Interviewer: The target is a SpoIIAA-like protein from Pseudomonadota, with this sequence: MIVLKKGMAMLTIENAGNLIEIKIKNTLQTDDFMALGEKADKLIDEYGSIRVLMNAEDFNGWENTDAAEKHFSFVKAHHVKVERLAIIAGHMWQHWIAAMARVFMHPEIKVFDKNQLEAARNWLKQ

The starting design is a 64-residue minibinder: SAEKAKERRVGPLMFQMQQVAKAIHAAQNEYKATGDQEVAKKIVRLAKELARLLEELRRVIDSN

Predicted complex (target, then binder):
């Protein structure tokens, strides 16, 4: 488990086999993508592909344009090796996350509400 | 490189879309509280701007 603390923000990364669970508790910052990239690379090397639960229910956006740029770079580097992406997002973000993911993404993508965590996990296992 | 130039163009667009999305959310809350028709018009303008930004983002991503 990798826990990144900076002020009130927290990013948690865990995995079970090729299923990676990521939780974002505030803003995404430039430094967050180094840890995500290293973890994703290791799992892709080991399993060939991964499935991702992105728990963004408390996501409050990017700190700056550099963080948004790094997020795009991270997605571009890894998306062909992601089979499924489940995104748990609050109402403000659901529409925009789904739209952006369809523009950038190779994986099968589903967006879930915060009360659908187990449904998201079950879908990722199929 | 062309990919780095694309990434530098994408970052500002994604960040700008975030700002517009937050403004829409704030305006929706204001409209719910006030029923002010000028706020409703603002929401429509912001929604159109967000659609324009998304289309521009698609064009940047699809370019070489």
């Amino acid at each position: 488990m990798i826990v990144l603390k900076k002020g009130m923000a927290m990013l948690t990364i865990e995995n079970a086999g090729n299923l990676i669970e990521i939780k974002i508790k505030n803003t995404l910052q430039t430094d967050d993508f180094m840890a995500l990239g290293e973890k994703a690379d290791k799992l892709i090397d080991e399993y060939g592909s991964i499935r991702v639960l992105m728990n963004a229910e408390d996501f409050n956006g990017w700190e700056n344009t550099d963080a948004a740029e790094k997020h795009f770079s991270f997605v571009k580097a890894h998306h062909v090796k992601v089979e499924r992406l489940a995104i748990i997002a609050g109402h403000m973000w659901q529409h925009w996350i789904a739209a952006m993911a369809r523009v950038f993404m190779h994986p099968e993508i589903k967006v879930f509400d915060k009360n659908q965590l187990e449904a998201a996990r079950n879908w990722l296992k199929q | 490189s062309a990919e780095k130039a694309k990434e530098r163009r994408v970052g500002p667009l994604m960040f700008q879309m975030q700002q517009v999305a937050k403004a829409i959310h704030a305006a929706q809350n204001e409209y719910k509280a006030t029923g002010d028709q000028e706020v409703a018009k603002k929401i429509v303008r912001l929604a159109k701007e967000l659609a324009r930004l998304l289309e521009e983002l698609r064009r940047v991503i699809d370019s070489n």

How does it sit?

Designer: Every structure and effect described here comes from computational prediction, not measurement. The binder's first helix makes most of the contacts. Its Glu3 and Glu7 pair with target Lys76, Val10 and Met14 lie against target Phe72, and Phe15 covers target Asn64 and Thr65. Further along, Gln18 hydrogen-bonds to the backbone of target Trp62. From the second helix, Leu54 and Ile61 reach target Ala99 and Val103, respectively.

Interviewer: Taking the best design so far as the template each time, what does the binder change Leu54→Ile do?

Designer: Predicted affinity stays about the same. Either side chain rests against target Ala99, so this contact seems tolerant of where the chain branches. The template keeps leucine.

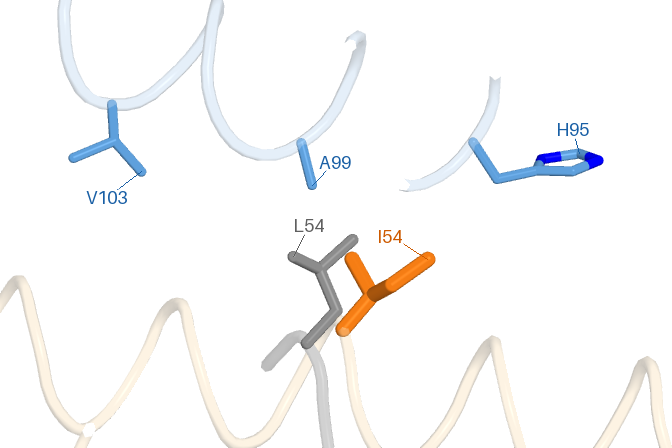
Leu54→Ile near target His95, Ala99 and Val103, with the old side chain gray, the new one orange and target residues blue. Only one of the repeated predictions is pictured each time, with dashes for its possible hydrogen bonds; the text follows the consensus of the predictions, so the two can differ.

Interviewer: What about Gly11→Tyr/Met14→Tyr/Ala21→Phe/Leu50→Val?

Designer: That design ranks far lower, with no reliable bound arrangement. In the template, Gly11 skims target Thr65, Ala68 and Glu69, while Met14 fits against target Trp62, Ala68 and Phe72. Tyrosines may be too bulky there, though the four changes can't be judged separately.

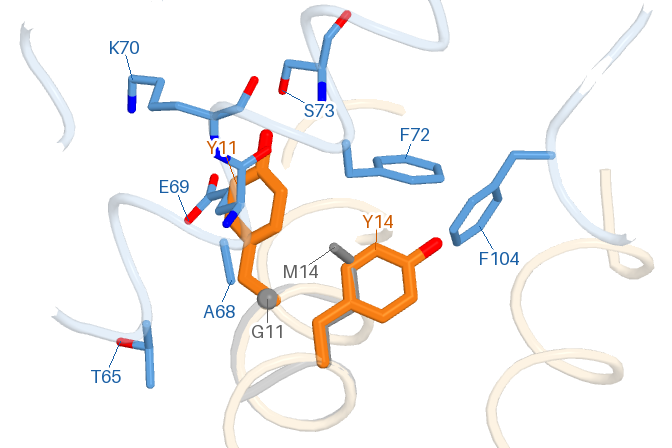
Met14→Tyr and Gly11→Tyr, overlaid on the template's pose near target Thr65, Ala68, Glu69 and Phe72.

Interviewer: And Gln18→Val/His25→Ile/Arg58→Asn/Ile61→Asp?

Designer: Together they are predicted to impair binding severely, and the binder's placement becomes uncertain. Valine cannot reproduce Gln18's side-chain hydrogen bonding, and aspartate puts a charge where Ile61 meets hydrophobic target Phe72 and Val103. Either could contribute, as could the other changes.

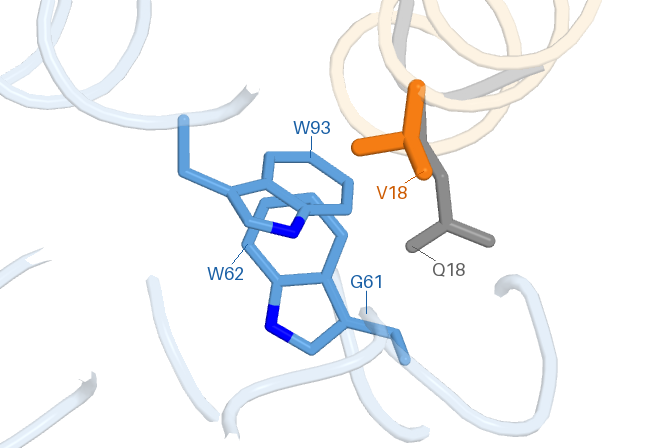
Gln18→Val, overlaid on the template's pose beside target Gly61, Trp62 and Trp93.

Interviewer: How does Glu7→Lys/Met14→Phe/Phe15→Met/Ala21→Ile fare?

Designer: The modelled interaction gets stronger, and this becomes the template. Where Ala21 hardly reaches the target, Ile21 nestles against its Met92, Trp93 and Trp96. Phe14 adds target Met100, Met15 retains target Asn64 and Thr65, and the Gly11 backbone gains a hydrogen bond to target Glu69. Lys7 loses the glutamate's contacts. Covering more hydrophobic surface may outweigh that loss, but no single change can take the credit.

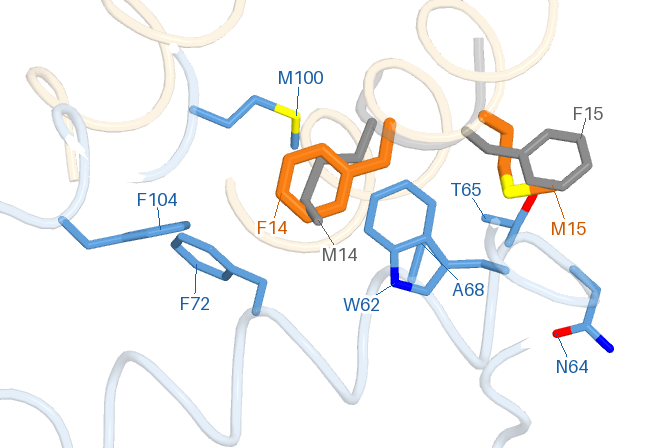
Met14→Phe and Phe15→Met among target Trp62, Asn64, Thr65, Phe72 and Met100.

Interviewer: What happens with the reversal Met15→Phe alone?

Designer: Predicted affinity decreases sharply. Met15 lies along target Asn64 and Thr65, whereas phenylalanine leaves no dependable pose. A flexible chain may suit this spot better than a rigid ring. The starting design does accommodate Phe15, so the penalty may depend on its neighbours. Methionine stays.

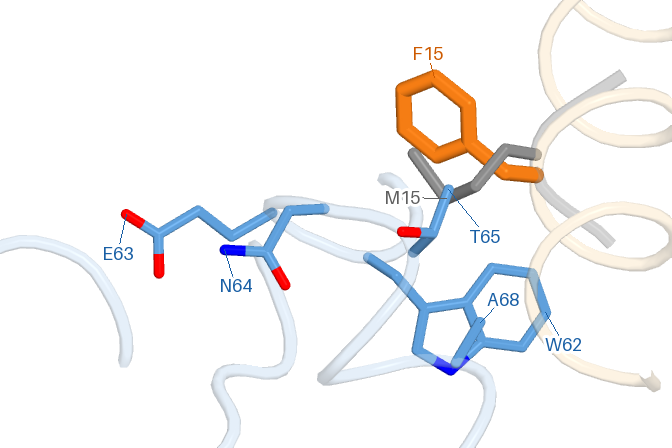
Met15→Phe beside target Trp62, Asn64, Thr65 and Ala68.

Interviewer: And the reversals Lys7→Glu/Phe14→Met?

Designer: This pair is predicted to improve binding, and both carry forward. Glu7 regains target Phe72 and a hydrogen bond to target Ser73. Met14 keeps target Trp62 and Ala68 but touches less than the ring does, and Gly11's hydrogen bond disappears. The glutamate's contacts may compensate. The template now differs from the start only by Met15 and Ile21.

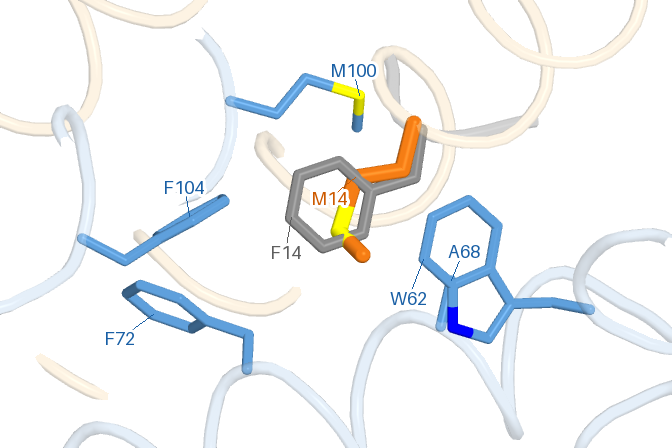
Phe14→Met among target Trp62, Ala68, Phe72, Met100 and Phe104.

Interviewer: What comes of Glu3→Lys/Ile21→His/Ile24→Val/Leu50→Phe?

Designer: It ranks much lower, which the contacts don't readily explain. His21 keeps isoleucine's partners and adds a hydrogen bond to the backbone of target Met92, while Val24 reaches that methionine and Phe50 meets target Trp96. Burying a polar histidine in a hydrophobic patch is one possible cost.

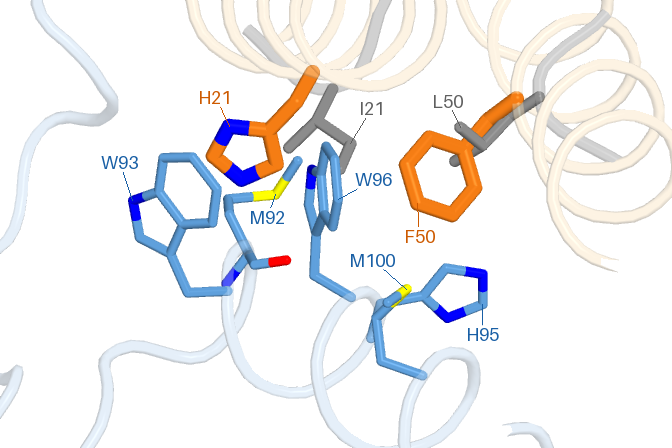
Ile21→His and Leu50→Phe near target Met92, Trp93 and Trp96.

Interviewer: How about Lys6→Val/Gln18→Arg?

Designer: The modelled interaction gets far weaker, with no trustworthy placement. In the template, Lys6 leans on target Phe72, and Gln18 tucks among target Gly61, Trp62 and Trp93. Arginine is longer and charged, so it may not fit the amide's niche, although the valine could matter too.

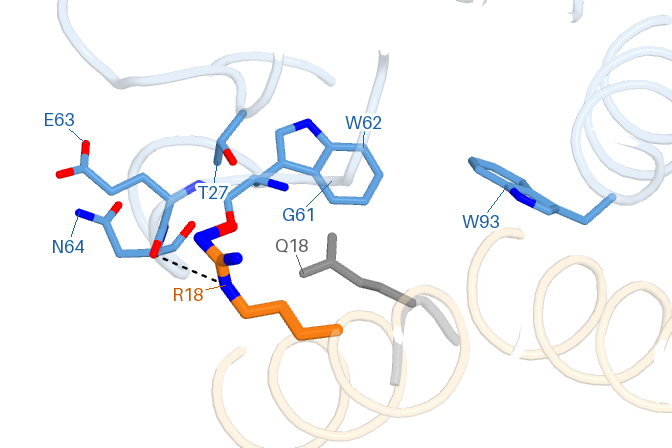
Gln18→Arg beside target Gly61, Trp62, Glu63 and Trp93.

Interviewer: And Glu7→Asp/Gln18→Lys?

Designer: Predicted affinity decreases steeply, and the pose is again unresolved. The shorter aspartate may fall short of Glu7's hydrogen bond to target Ser73. Lysine can donate hydrogen bonds but, unlike glutamine, cannot accept them, which may suit the backbone of target Trp62 poorly.

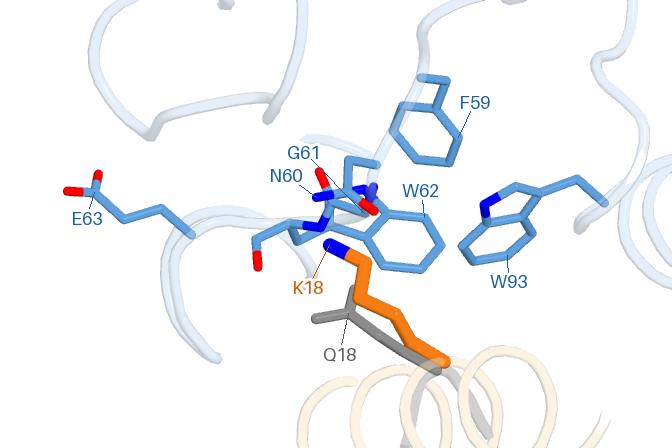
Gln18→Lys, overlaid on the template's pose near target Asn60, Gly61, Trp62 and Trp93.

Interviewer: What does Pro12→Ala do?

Designer: It is predicted to improve binding and joins the template. Alanine has less contact with target Thr65 than proline does, but binder Met15 now reaches target Ala68. Proline lacks the backbone hydrogen that a helix uses for bonding, so replacing it plausibly lets the first helix sit more regularly.

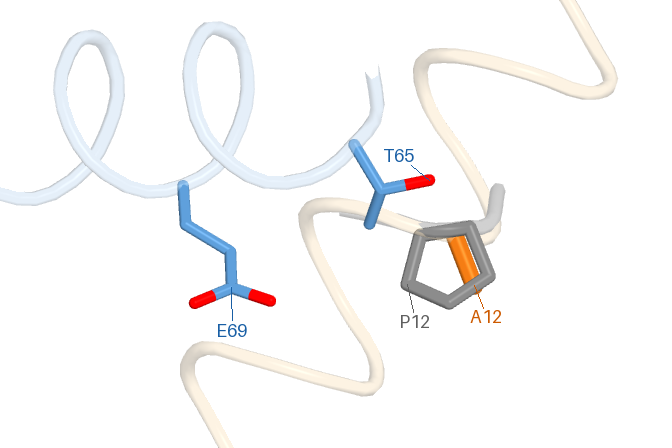
Pro12→Ala next to target Thr65 and Glu69.

Interviewer: Where does Ile24→Leu rank?

Designer: About level with the template, which keeps isoleucine. Ile24 rests on target Trp96 and leucine only grazes it, suggesting that this contact contributes little.

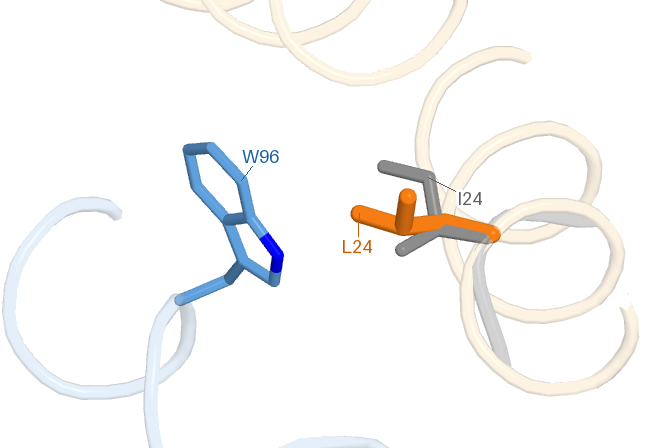
Ile24→Leu beside target Trp96.

Interviewer: What about Ala12→Glu?

Designer: Predicted affinity increases, making this the new template. Like alanine, Glu12 merely brushes target Thr65. The difference appears at binder Arg8, one helical turn away, which now contacts that threonine and forms salt bridges with target Asp66 and Glu69. The glutamate may act indirectly, by positioning the arginine or steadying the helix.

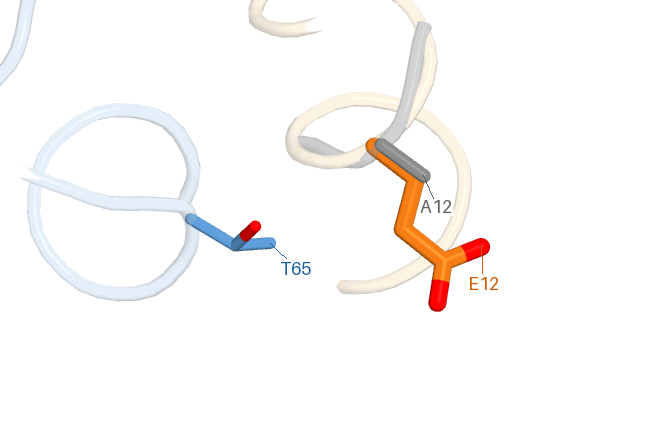
Ala12→Glu next to target Thr65.

Interviewer: And Ile61→Val, on the second helix?

Designer: The modelled interaction is essentially unchanged, so Ile61 stays. The smaller valine loses target Phe72 but holds target Val103 and Phe104, and binder Ile24 slips off target Trp96. The remaining hydrophobic contact appears sufficient.

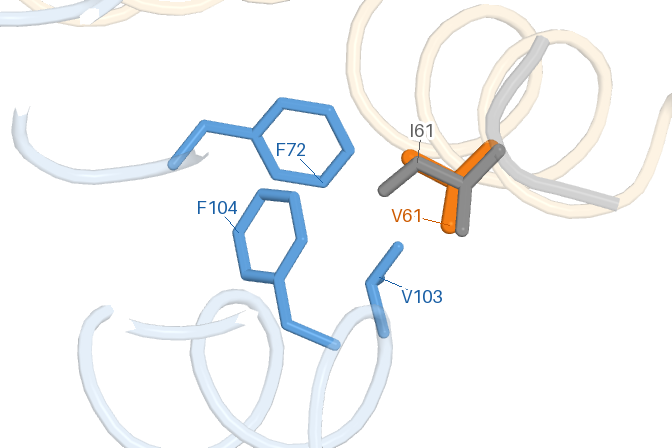
Ile61→Val among target Phe72, Val103 and Phe104.

Interviewer: How does Met14→Leu compare?

Designer: It ranks about the same, and the template retains methionine. Both side chains contact target Trp62, Ala68 and Phe104, consistent with their similar size and hydrophobicity. Binder Arg8 loses some contacts, including its salt bridge to target Asp66, so that particular pairing may be dispensable.

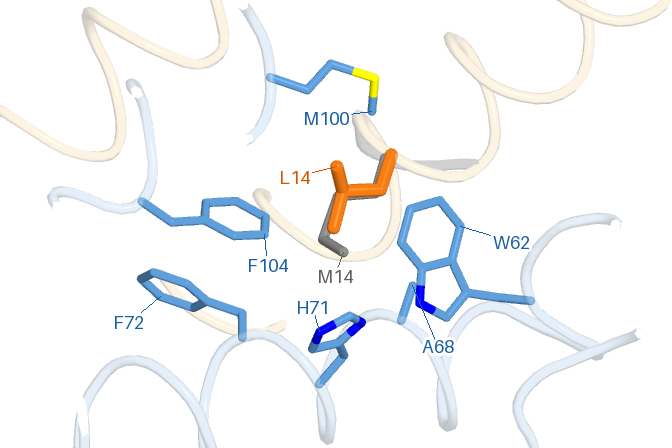
Met14→Leu among target Trp62, Ala68, Phe72 and Phe104.

Interviewer: What follows from Glu7→Asp/Arg8→Leu/Gln18→His/Ile21→His?

Designer: The combination is predicted to impair binding greatly. Asp7 keeps the salt bridge to target Lys76 but loses the hydrogen bond to target Ser73, and Leu8 cannot pair with target Asp66 or Glu69. His18 bonds to the target backbone at Asn60 and Gly61 instead of Trp62, while binder Lys22 loses its own bond to that asparagine. His21 gives up target Met92. New contacts from binder Met14 and Met17 apparently fail to compensate, though the blame can't be divided.

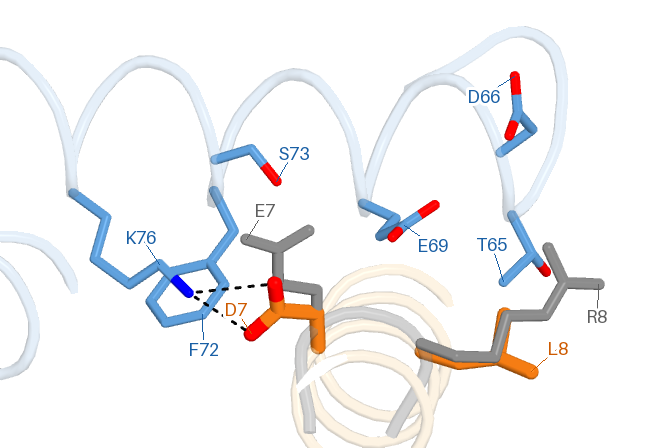
Glu7→Asp and Arg8→Leu near target Asp66, Glu69, Ser73 and Lys76.

Interviewer: What is the effect of Leu57→Val?

Designer: Predicted affinity holds roughly steady. Valine still reaches target Val103 and Phe104 from the second helix, so a shorter hydrophobic side chain seems adequate. Leu57 remains in the template.

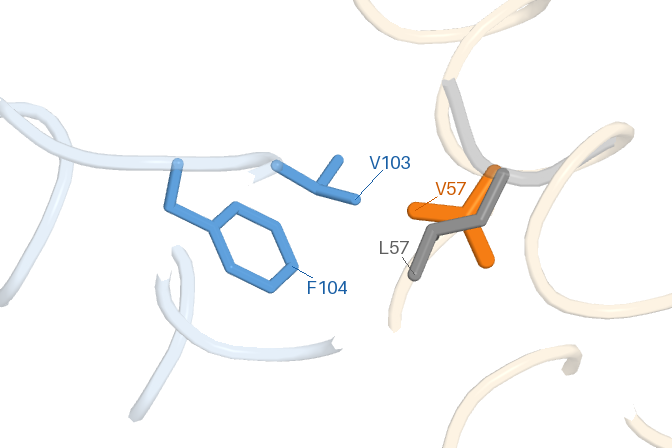
Leu57→Val beside target Val103 and Phe104.

Interviewer: And Arg8→Tyr/Gly11→Lys?

Designer: The modelled interaction gets much weaker, and no convincing pose emerges. Tyrosine cannot make Arg8's salt bridges, and lysine adds a long chain where Gly11 passes close to target Thr65, Ala68 and Glu69. Crowding could outweigh any attraction to the nearby acids, which would also fit the earlier design with Tyr11, but neither design isolates that position.

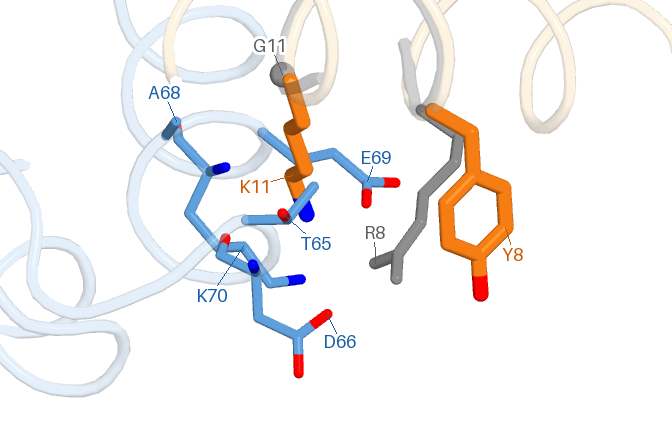
Arg8→Tyr and Gly11→Lys, overlaid on the template's pose near target Thr65, Asp66, Ala68 and Glu69.

Interviewer: Which design is best overall?

Designer: The one carrying Pro12→Glu/Phe15→Met/Ala21→Ile relative to the start. It ranks far higher than the starting design and has a confidently predicted interface. Its sequence is: SAEKAKERRVGELMMQMQQVIKAIHAAQNEYKATGDQEVAKKIVRLAKELARLLEELRRVIDSN

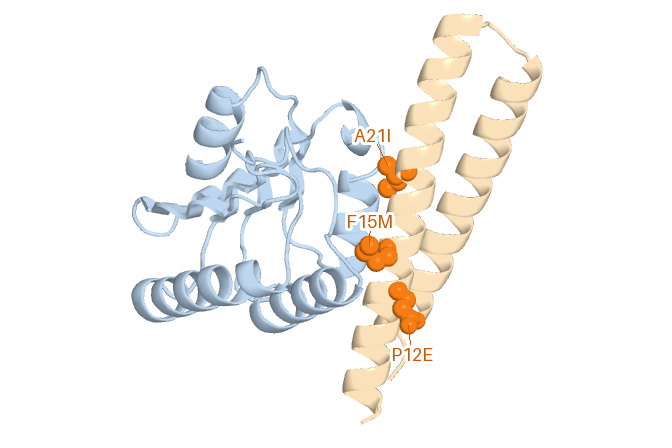
The final complex, with the target pale blue, the binder pale orange and side chains that differ from the start as orange spheres.

Interviewer: So what does this target want from a binder?

Designer: The predictions favor a first helix that combines hydrophobic contacts with well-placed polar ones. That means methionine or leucine at 14 against target Trp62, Ala68 and Phe104, flexible methionine at 15 over target Asn64 and Thr65, and probably isoleucine at 21 against target Met92, Trp93 and Trp96. Among polar residues, they favor Gln18 at the backbone of target Trp62, Glu7 toward target Ser73 and Lys76, and Arg8 toward target Asp66 and Glu69, with binder Glu12 nearby. Binder positions 24, 54, 57 and 61 each tolerate a modest aliphatic swap.

The predictions argue against proline at 12 and, in the setting examined, phenylalanine at 15. Designs that enlarge Gly11, replace Gln18, or introduce Asp7, His21 or Asp61 all rank far lower, although those changes always come with others, so each warning is less certain.